Substitutions in a helical minibinder against YgiN

The starting design is an 86-residue minibinder that lays two helices across a site formed mostly by loops on the quinol monooxygenase YgiN from Allokutzneria.

Target sequence: MILEVAEILVQPGEEEEFEAAYRVAVTHLLGSAGCHSARLTRGVENPSRFVLFVEWESVQAHTEGFRNSPAFTRWREGIGRFLVGTPRVEHFVPAGE

Starting binder sequence: SRRLQRRLRRLARQIRNTIRFIPQVERMLAEAQAAQQYAQENPGLFSPEEREEQAAEIENLQVRLRRARRRLRRLRRAFRLVRRLA

The predicted pose of the binder on its target:
């Protein structure tokens, strides 16, 4: 199991609209082969900053499978207009319980 | 009035959030510009597609930064107006 951690900045004043768009678009992410879960979190200190946590079967399921699929196109169509710059994305393996 | 005080508190939060957002974008822009300068100084390390992506990212960040700065100016003006009525 691999945990994707994606830091997303959203333009101030568009945060709630982004959340609504995410709720629709996330179905494409969850439907992608090798995606096990997705959870969007919103910054308390910085409410325009979000962190998306996604569980993947492997890094390649995300970076090659999803990124090259029609599901990614649908995902980008749903949330892409809200992005300030490129999301910072990192992957982690479980290190504790 | 209570309504105006609620408006002032909402505006204050929006102002603080925008102030905190701006340096985050400024940092991203500086990093993107440094990467572009490195690519310009080292021809062949980046594909034409990668260089186009660098330019697009810089443009996106510049637009977003200008929008945030305009929003901050509008919010500050609104705050001053509402405070005078309260």
């Amino acid at each position: 199991m691999i945990l994707e951690v994606a830091e997303i900045l959203v333009q101030p004043g568009e945060e709630e609209e982004f959340e609504a768009a995410y709720r629709v678009a996330v179905t494409h992410l969850l439907g992608s082969a090798g995606c096990h879960s997705a959870r969007l979190t919103r910054g308390v200190e910085n409410p325009s900053r979000f962190v998306l946590f996604v569980e993947w079967e492997s890094v390649q399921a995300h970076t090659e499978g999803f990124r090259n699929s029609p599901a990614f196109t649908r995902w980008r169509e749903g949330i892409g207009r809200f992005l300030v710059g490129t999301p910072r994305v990192e992957h982690f393996v479980p290190a504790g319980e | 009035s209570r309504r105006l005080q609620r408006r002032l508190r909402r505006l204050a939060r929006q102002i603080r959030n925008t102030i905190r957002f701006i340096p985050q974008v400024e940092r991203m822009l500086a990093e993107a510009q440094a990467a572009q300068q490195y690519a310009q100084e080292n021809p062949g390390l980046f594909s034409p597609e990668e260089r186009e992506e660098q330019a697009a990212e810089i443009e996106n960040l510049q637009v977003r930064l200008r929008r945030a700065r305009r929003r901050l100016r509008r919010l500050r003006r609104a705050f001053r107006l509402v405070r005078r009525l309260a």

From the binder's first helix, Phe21 nestles among target Leu9, Gln11, Pro12 and Val84, while Asn17 and Arg20 meet the target loop from Glu45 to Pro47. From the second, Glu57, Asn60, Leu61 and Arg64 follow the target loop ending at Thr86, and Arg67 and Arg71 reach target Gln11, Pro12 and Glu14.

All structures and binding outcomes here are computed predictions, not assay measurements. Each candidate is built on and compared with the incumbent, the best design so far.

Candidate 1 is R64L+R67A. Binder Arg64 hydrogen-bonds to target Gln11 and the backbone of Arg81 and Leu83, while Arg67 forms a salt bridge with target Glu14. The predicted binding verdict is strongly unfavorable. No reliable pose emerges, plausibly because neither new side chain can supply those polar interactions.

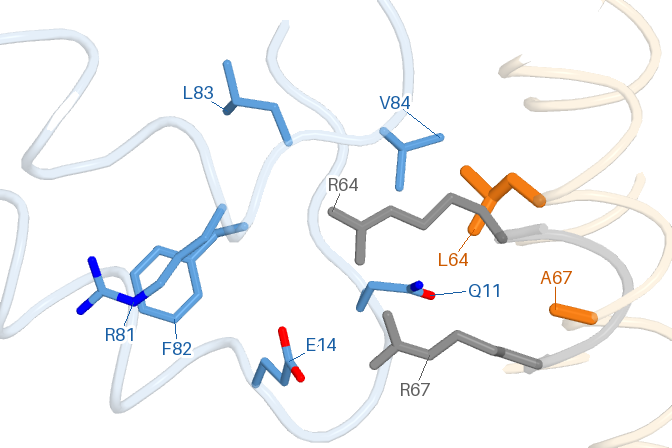
R64L+R67A near target Gln11, Glu14 and Leu83, with old side chains gray, new ones orange and target residues blue. Each close-up shows one of several predicted models, with close polar atoms joined by dashes; a bond that most other predictions lack is treated as absent in the text.

Candidate 2 is T18W+R64W. Binder Thr18 grazes target Pro12, and Arg64 links target Gln11 to the Leu83 loop. The predicted effect is that binding gets much weaker. Trp18 lies against target Gln11 and Pro12, but Trp64 keeps only the Val84 contact. Binder Arg20 and Asn60 also lose hydrogen bonds, suggesting that the bulky rings disturb the fit.

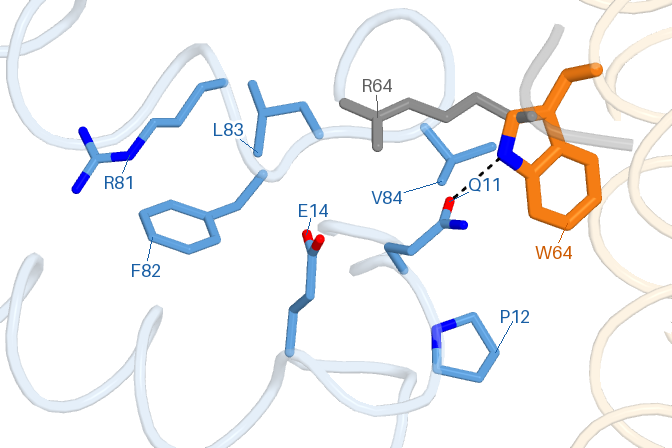
R64W near target Gln11, Leu83 and Val84.

Candidate 3 is R3E+R64H. Binder Arg3 has no lasting target contact, whereas Arg64 bonds to target Gln11 and nearby backbone. Were the binder to take on both, the predicted result would be improved binding, so this becomes the incumbent. His64 retains a hydrogen bond to target Gln11 and contact with Val84, while binder Asn60 picks up the Leu83 backbone. A compact polar ring may suit this spot, though Glu3, still off the interface, could also contribute.

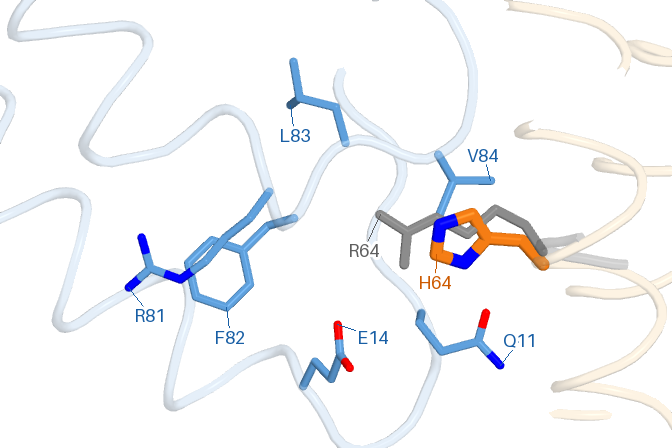
R64H near target Gln11, Leu83 and Val84.

Candidate 4 is R20N+F21T+M28Y+R71V. Binder Arg20 bonds to the target's Glu45 backbone, Phe21 sits between target Leu9, Gln11, Pro12 and Val84, Met28 skims the site, and Arg71 rests on target Pro12. With these substitutions, the binder is expected to fall far short of the incumbent. Asn20 keeps the backbone bond and Tyr28 reaches target Glu7 and Arg88, but Val71 loses contact and Thr21 touches only target Pro12 and Asn46. The new peripheral contacts apparently cannot repay the lost central packing.

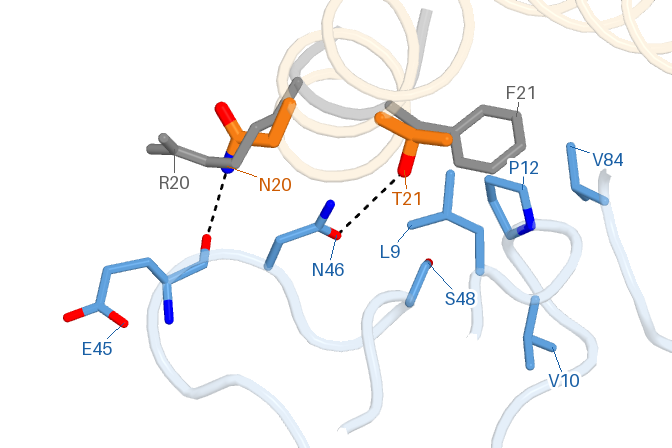
F21T+R20N near target Leu9, Pro12, Glu45 and Asn46.

Candidate 5 is R20H+R71V. Binder Arg20 engages target Glu45 and Asn46, and Arg71 leans on target Pro12. Relative to the incumbent, predicted affinity decreases. His20 only brushes Asn46, Val71 makes no stable contact, and binder Gln24 loses a hydrogen bond to target Asn46. Either shortened side chain could be responsible.

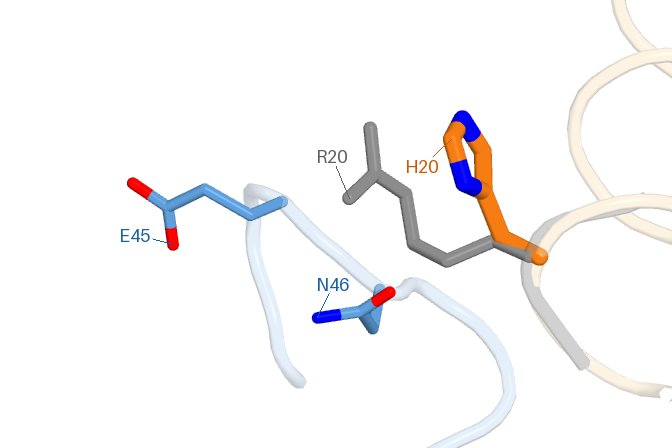
R20H near target Glu45 and Asn46.

Candidate 6 is Q24D+H64Y. Binder Gln24 touches target Leu9 and bonds to Asn46, while His64 bonds to target Gln11. The modelled verdict on binding is strongly unfavorable. Asp24 preserves the contacts but adds a charge beside nonpolar Leu9. Tyr64 trades the Gln11 bond for one to the target's Leu83 backbone, and binder Asn60 loses its backbone bonds, perhaps crowded out by the larger ring.

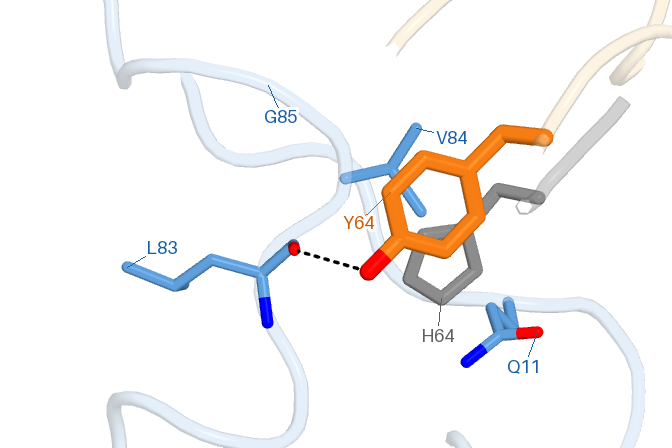
H64Y near target Gln11, Leu83, Val84 and Gly85.

Candidate 7 is F21N+A68H. Binder Phe21 covers target Leu9, Pro12 and Val84, and Ala68 just reaches target Gln11. The expected effect is that binding gets far weaker. The complex cannot be modelled with confidence. Small, polar asparagine is probably a poor cover for this nonpolar patch, and His68 may add crowding.

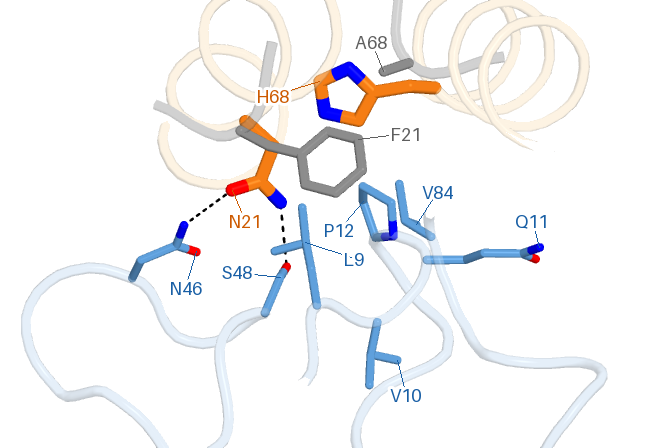
F21N+A68H near target Leu9, Gln11, Pro12 and Val84.

Candidate 8 is R20Q+Q24I+R27E+V63Y. Binder Arg20 engages target Glu45 and Asn46, Gln24 meets target Leu9 and Asn46, and Arg27 and Val63 have no persistent contacts. Adopting all four is predicted to improve binding, making this the incumbent. Gln20 preserves the Glu45 backbone bond and Asn46 contact, Ile24 touches the target only lightly, and Glu27 and Tyr63 stay clear. The contacts do not explain the gain, and no single substitution can be credited.

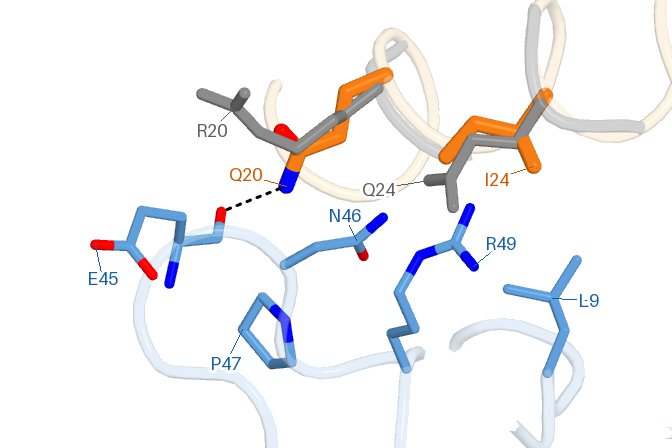
R20Q+Q24I near target Leu9, Glu45, Asn46 and Arg49.

Candidate 9 is N17L+R71V. Binder Asn17 rests on target Pro47, and Arg71 on target Pro12. As long as this pair is included, the binder is expected to underperform the incumbent. Leu17 only grazes the prolines, Val71 again lacks contact, and binder Glu57 loses its bond to target Thr86. Valine may be too short to reach Pro12, but its effect is not isolated.

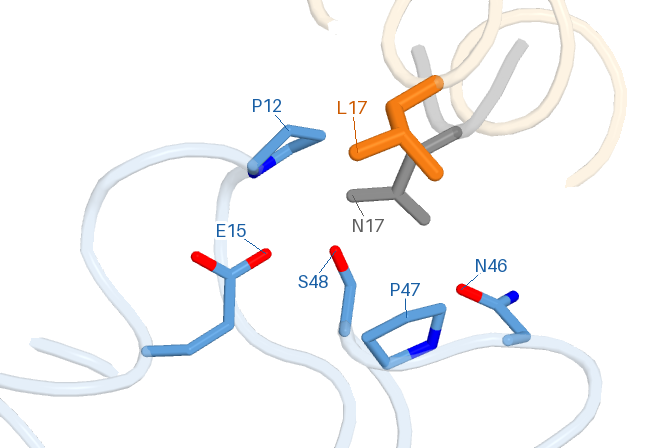
N17L near target Pro12 and Pro47.

Candidate 10 is Q20R+F21A. Binder Gln20 bonds to the target's Glu45 backbone, and Phe21 spans target Leu9, Gln11, Pro12 and Val84. Computed affinity drops sharply against the incumbent. Arg20 now bonds through its own backbone to target Asn46, and Ala21 makes only glancing contacts, although binder Ile24 and Val25 gain some packing. Since earlier incumbents carry Arg20, the missing ring is the likelier cause.

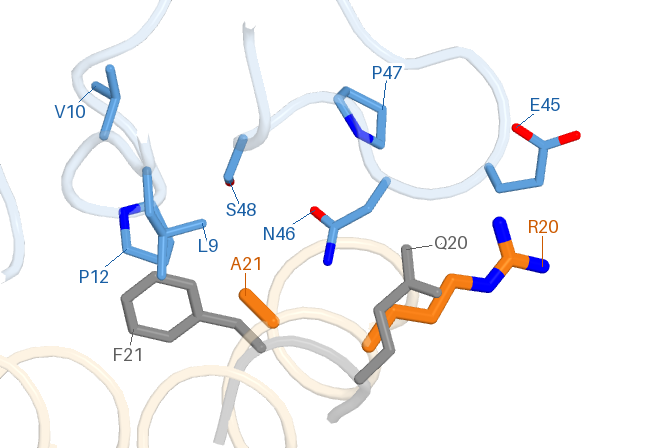
F21A+Q20R near target Leu9, Pro12, Glu45 and Asn46.

Candidate 11 is M28S+H64F. Binder Met28 skims target Leu9, Val84 and Gly85, while His64 bonds to target Gln11. For this pair, the predicted verdict is heavily unfavorable. Ser28 is out of contact, and Phe64 presses against target Gln11 and Val84 without hydrogen bonding. Binder Arg67 gains a bond to Gln11, but the pattern so far suggests that position 64 should supply its own.

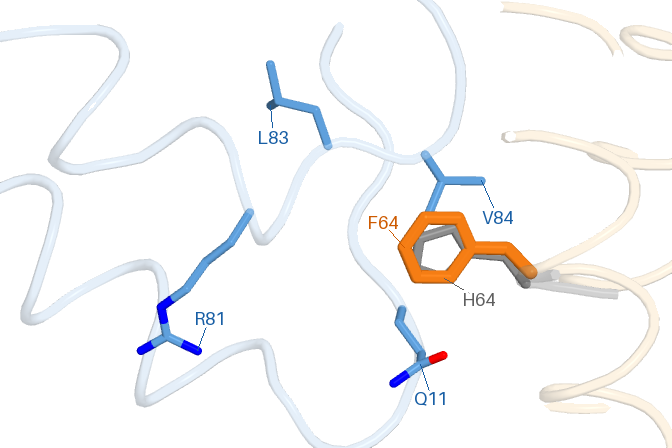
H64F near target Gln11 and Val84.

Candidate 12 is N17L+F21Y. Binder Asn17 touches target Pro47, and Phe21 occupies the patch between target Leu9, Pro12 and Val84. The predicted effect is weaker binding. Both new residues keep the old contacts, Tyr21 adds a hydrogen bond to target Gln11, and binder Arg71 gains one to the Pro12 backbone. Binder Gln20 slips off target Asn46, but the contacts give no clear reason for the decline.

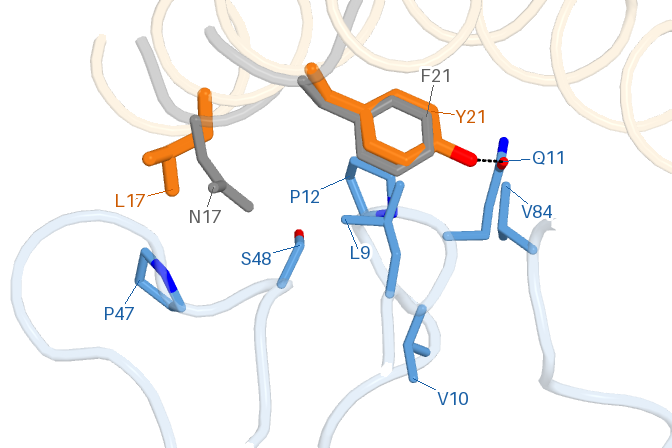
F21Y+N17L near target Leu9, Gln11, Pro12 and Pro47.

Candidate 13 is F21D+E57V. Binder Phe21 shields target Leu9, Pro12 and Val84, and Glu57 hydrogen-bonds to target Thr86. Were the binder to take on both, the modelled result would be a large loss of binding. No dependable pose is found. Burying aspartate against nonpolar groups is probably costly, and valine's side chain cannot bond to Thr86.

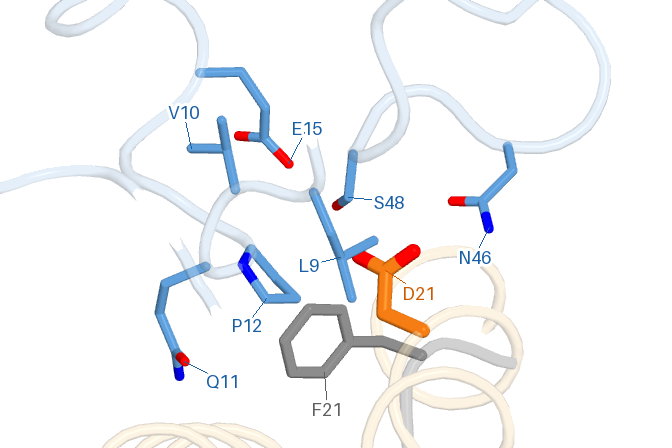
F21D laid onto the earlier design's pose, near target Leu9, Gln11 and Pro12.

Candidate 14 is I24L+E57Q+N60S+L61F. Binder Ile24 brushes target Leu9, Glu57 bonds to target Thr86, Asn60 bonds to the target backbone at Leu83 and Gly85, and Leu61 covers target Val84 and Gly85. Carrying these substitutions, the binder is predicted to trail the incumbent. Leu24 settles against Leu9 and Phe61 keeps leucine's contacts, but Gln57 loses the Thr86 bond and Ser60 holds only Gly85. Binder Gln20 also releases its loop, so lost hydrogen bonds may outweigh the added packing.

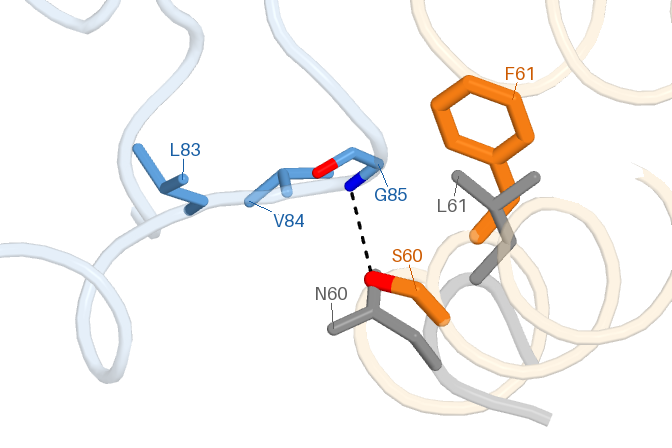
N60S+L61F near target Leu83, Val84 and Gly85.

Candidate 15 is V25A+E57K+L61K+R71Y. Binder Val25 grazes target Leu9 and Val84, Glu57 and Leu61 hold the target's Val84 to Thr86 stretch, and Arg71 meets target Pro12. Predicted affinity falls far below the incumbent's. Tyr71 contacts target Pro12 and Gly13, but Ala25 loses touch, both lysines make only faint contact, and binder Gln20 detaches. Lysine seems to replace neither glutamate's hydrogen-bond acceptor nor leucine's nonpolar surface.

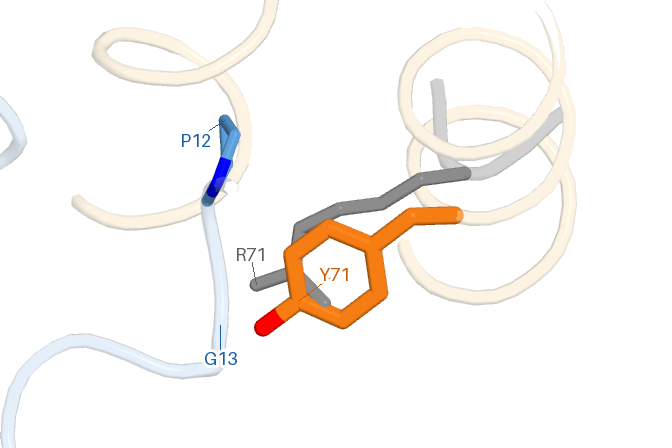
R71Y near target Pro12 and Gly13.

Candidate 16 is E57R+N60L. Binder Glu57 bonds to target Thr86, and Asn60 to the target backbone at Leu83 and Gly85. The computed binding verdict is strongly unfavorable. Neither new residue keeps a stable contact, and binder Leu61 also comes away from target Val84 and Gly85. The original hydrogen bonds probably hold this part of the helix against the loop.

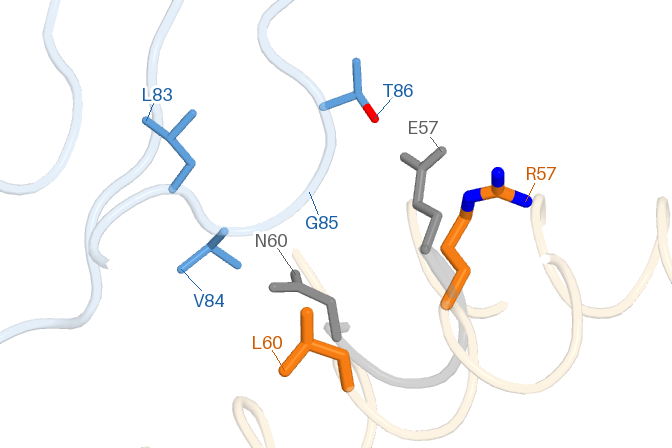
N60L+E57R near target Leu83, Val84, Gly85 and Thr86.

The best design overall is candidate 8, which carries R3E+R20Q+Q24I+R27E+V63Y+R64H. It is predicted to bind far better than the starting design, with a confidently modelled interface.

Final binder sequence: SRELQRRLRRLARQIRNTIQFIPIVEEMLAEAQAAQQYAQENPGLFSPEEREEQAAEIENLQYHLRRARRRLRRLRRAFRLVRRLA

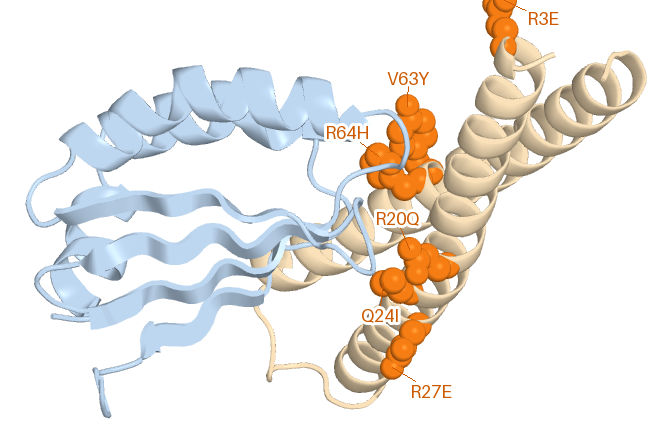
The final complex, with the target pale blue, the binder pale orange and side chains that differ from the start as orange spheres.

Because substitutions always come in groups, preferences at single positions are inferences. The predictions favor a nonpolar aromatic ring at binder position 21, with phenylalanine covering target Leu9, Gln11, Pro12 and Val84. At position 64 they favor a side chain that hydrogen-bonds to target Gln11, with histidine in the best design. Along the target's Leu83 to Thr86 loop, they favor binder Glu57 and Asn60 for hydrogen bonds and nonpolar Leu61 for packing. At the edges, they favor retaining binder Asn17 against target Pro47, Gln20 at the Glu45 backbone, Arg67 paired with Glu14, and long Arg71 against Pro12.

The predictions disfavor small or charged residues at binder position 21, leucine or larger aromatic rings at 64, positive charge at 57 or 61, and trading the hydrogen bonds along the target's loops for extra packing elsewhere.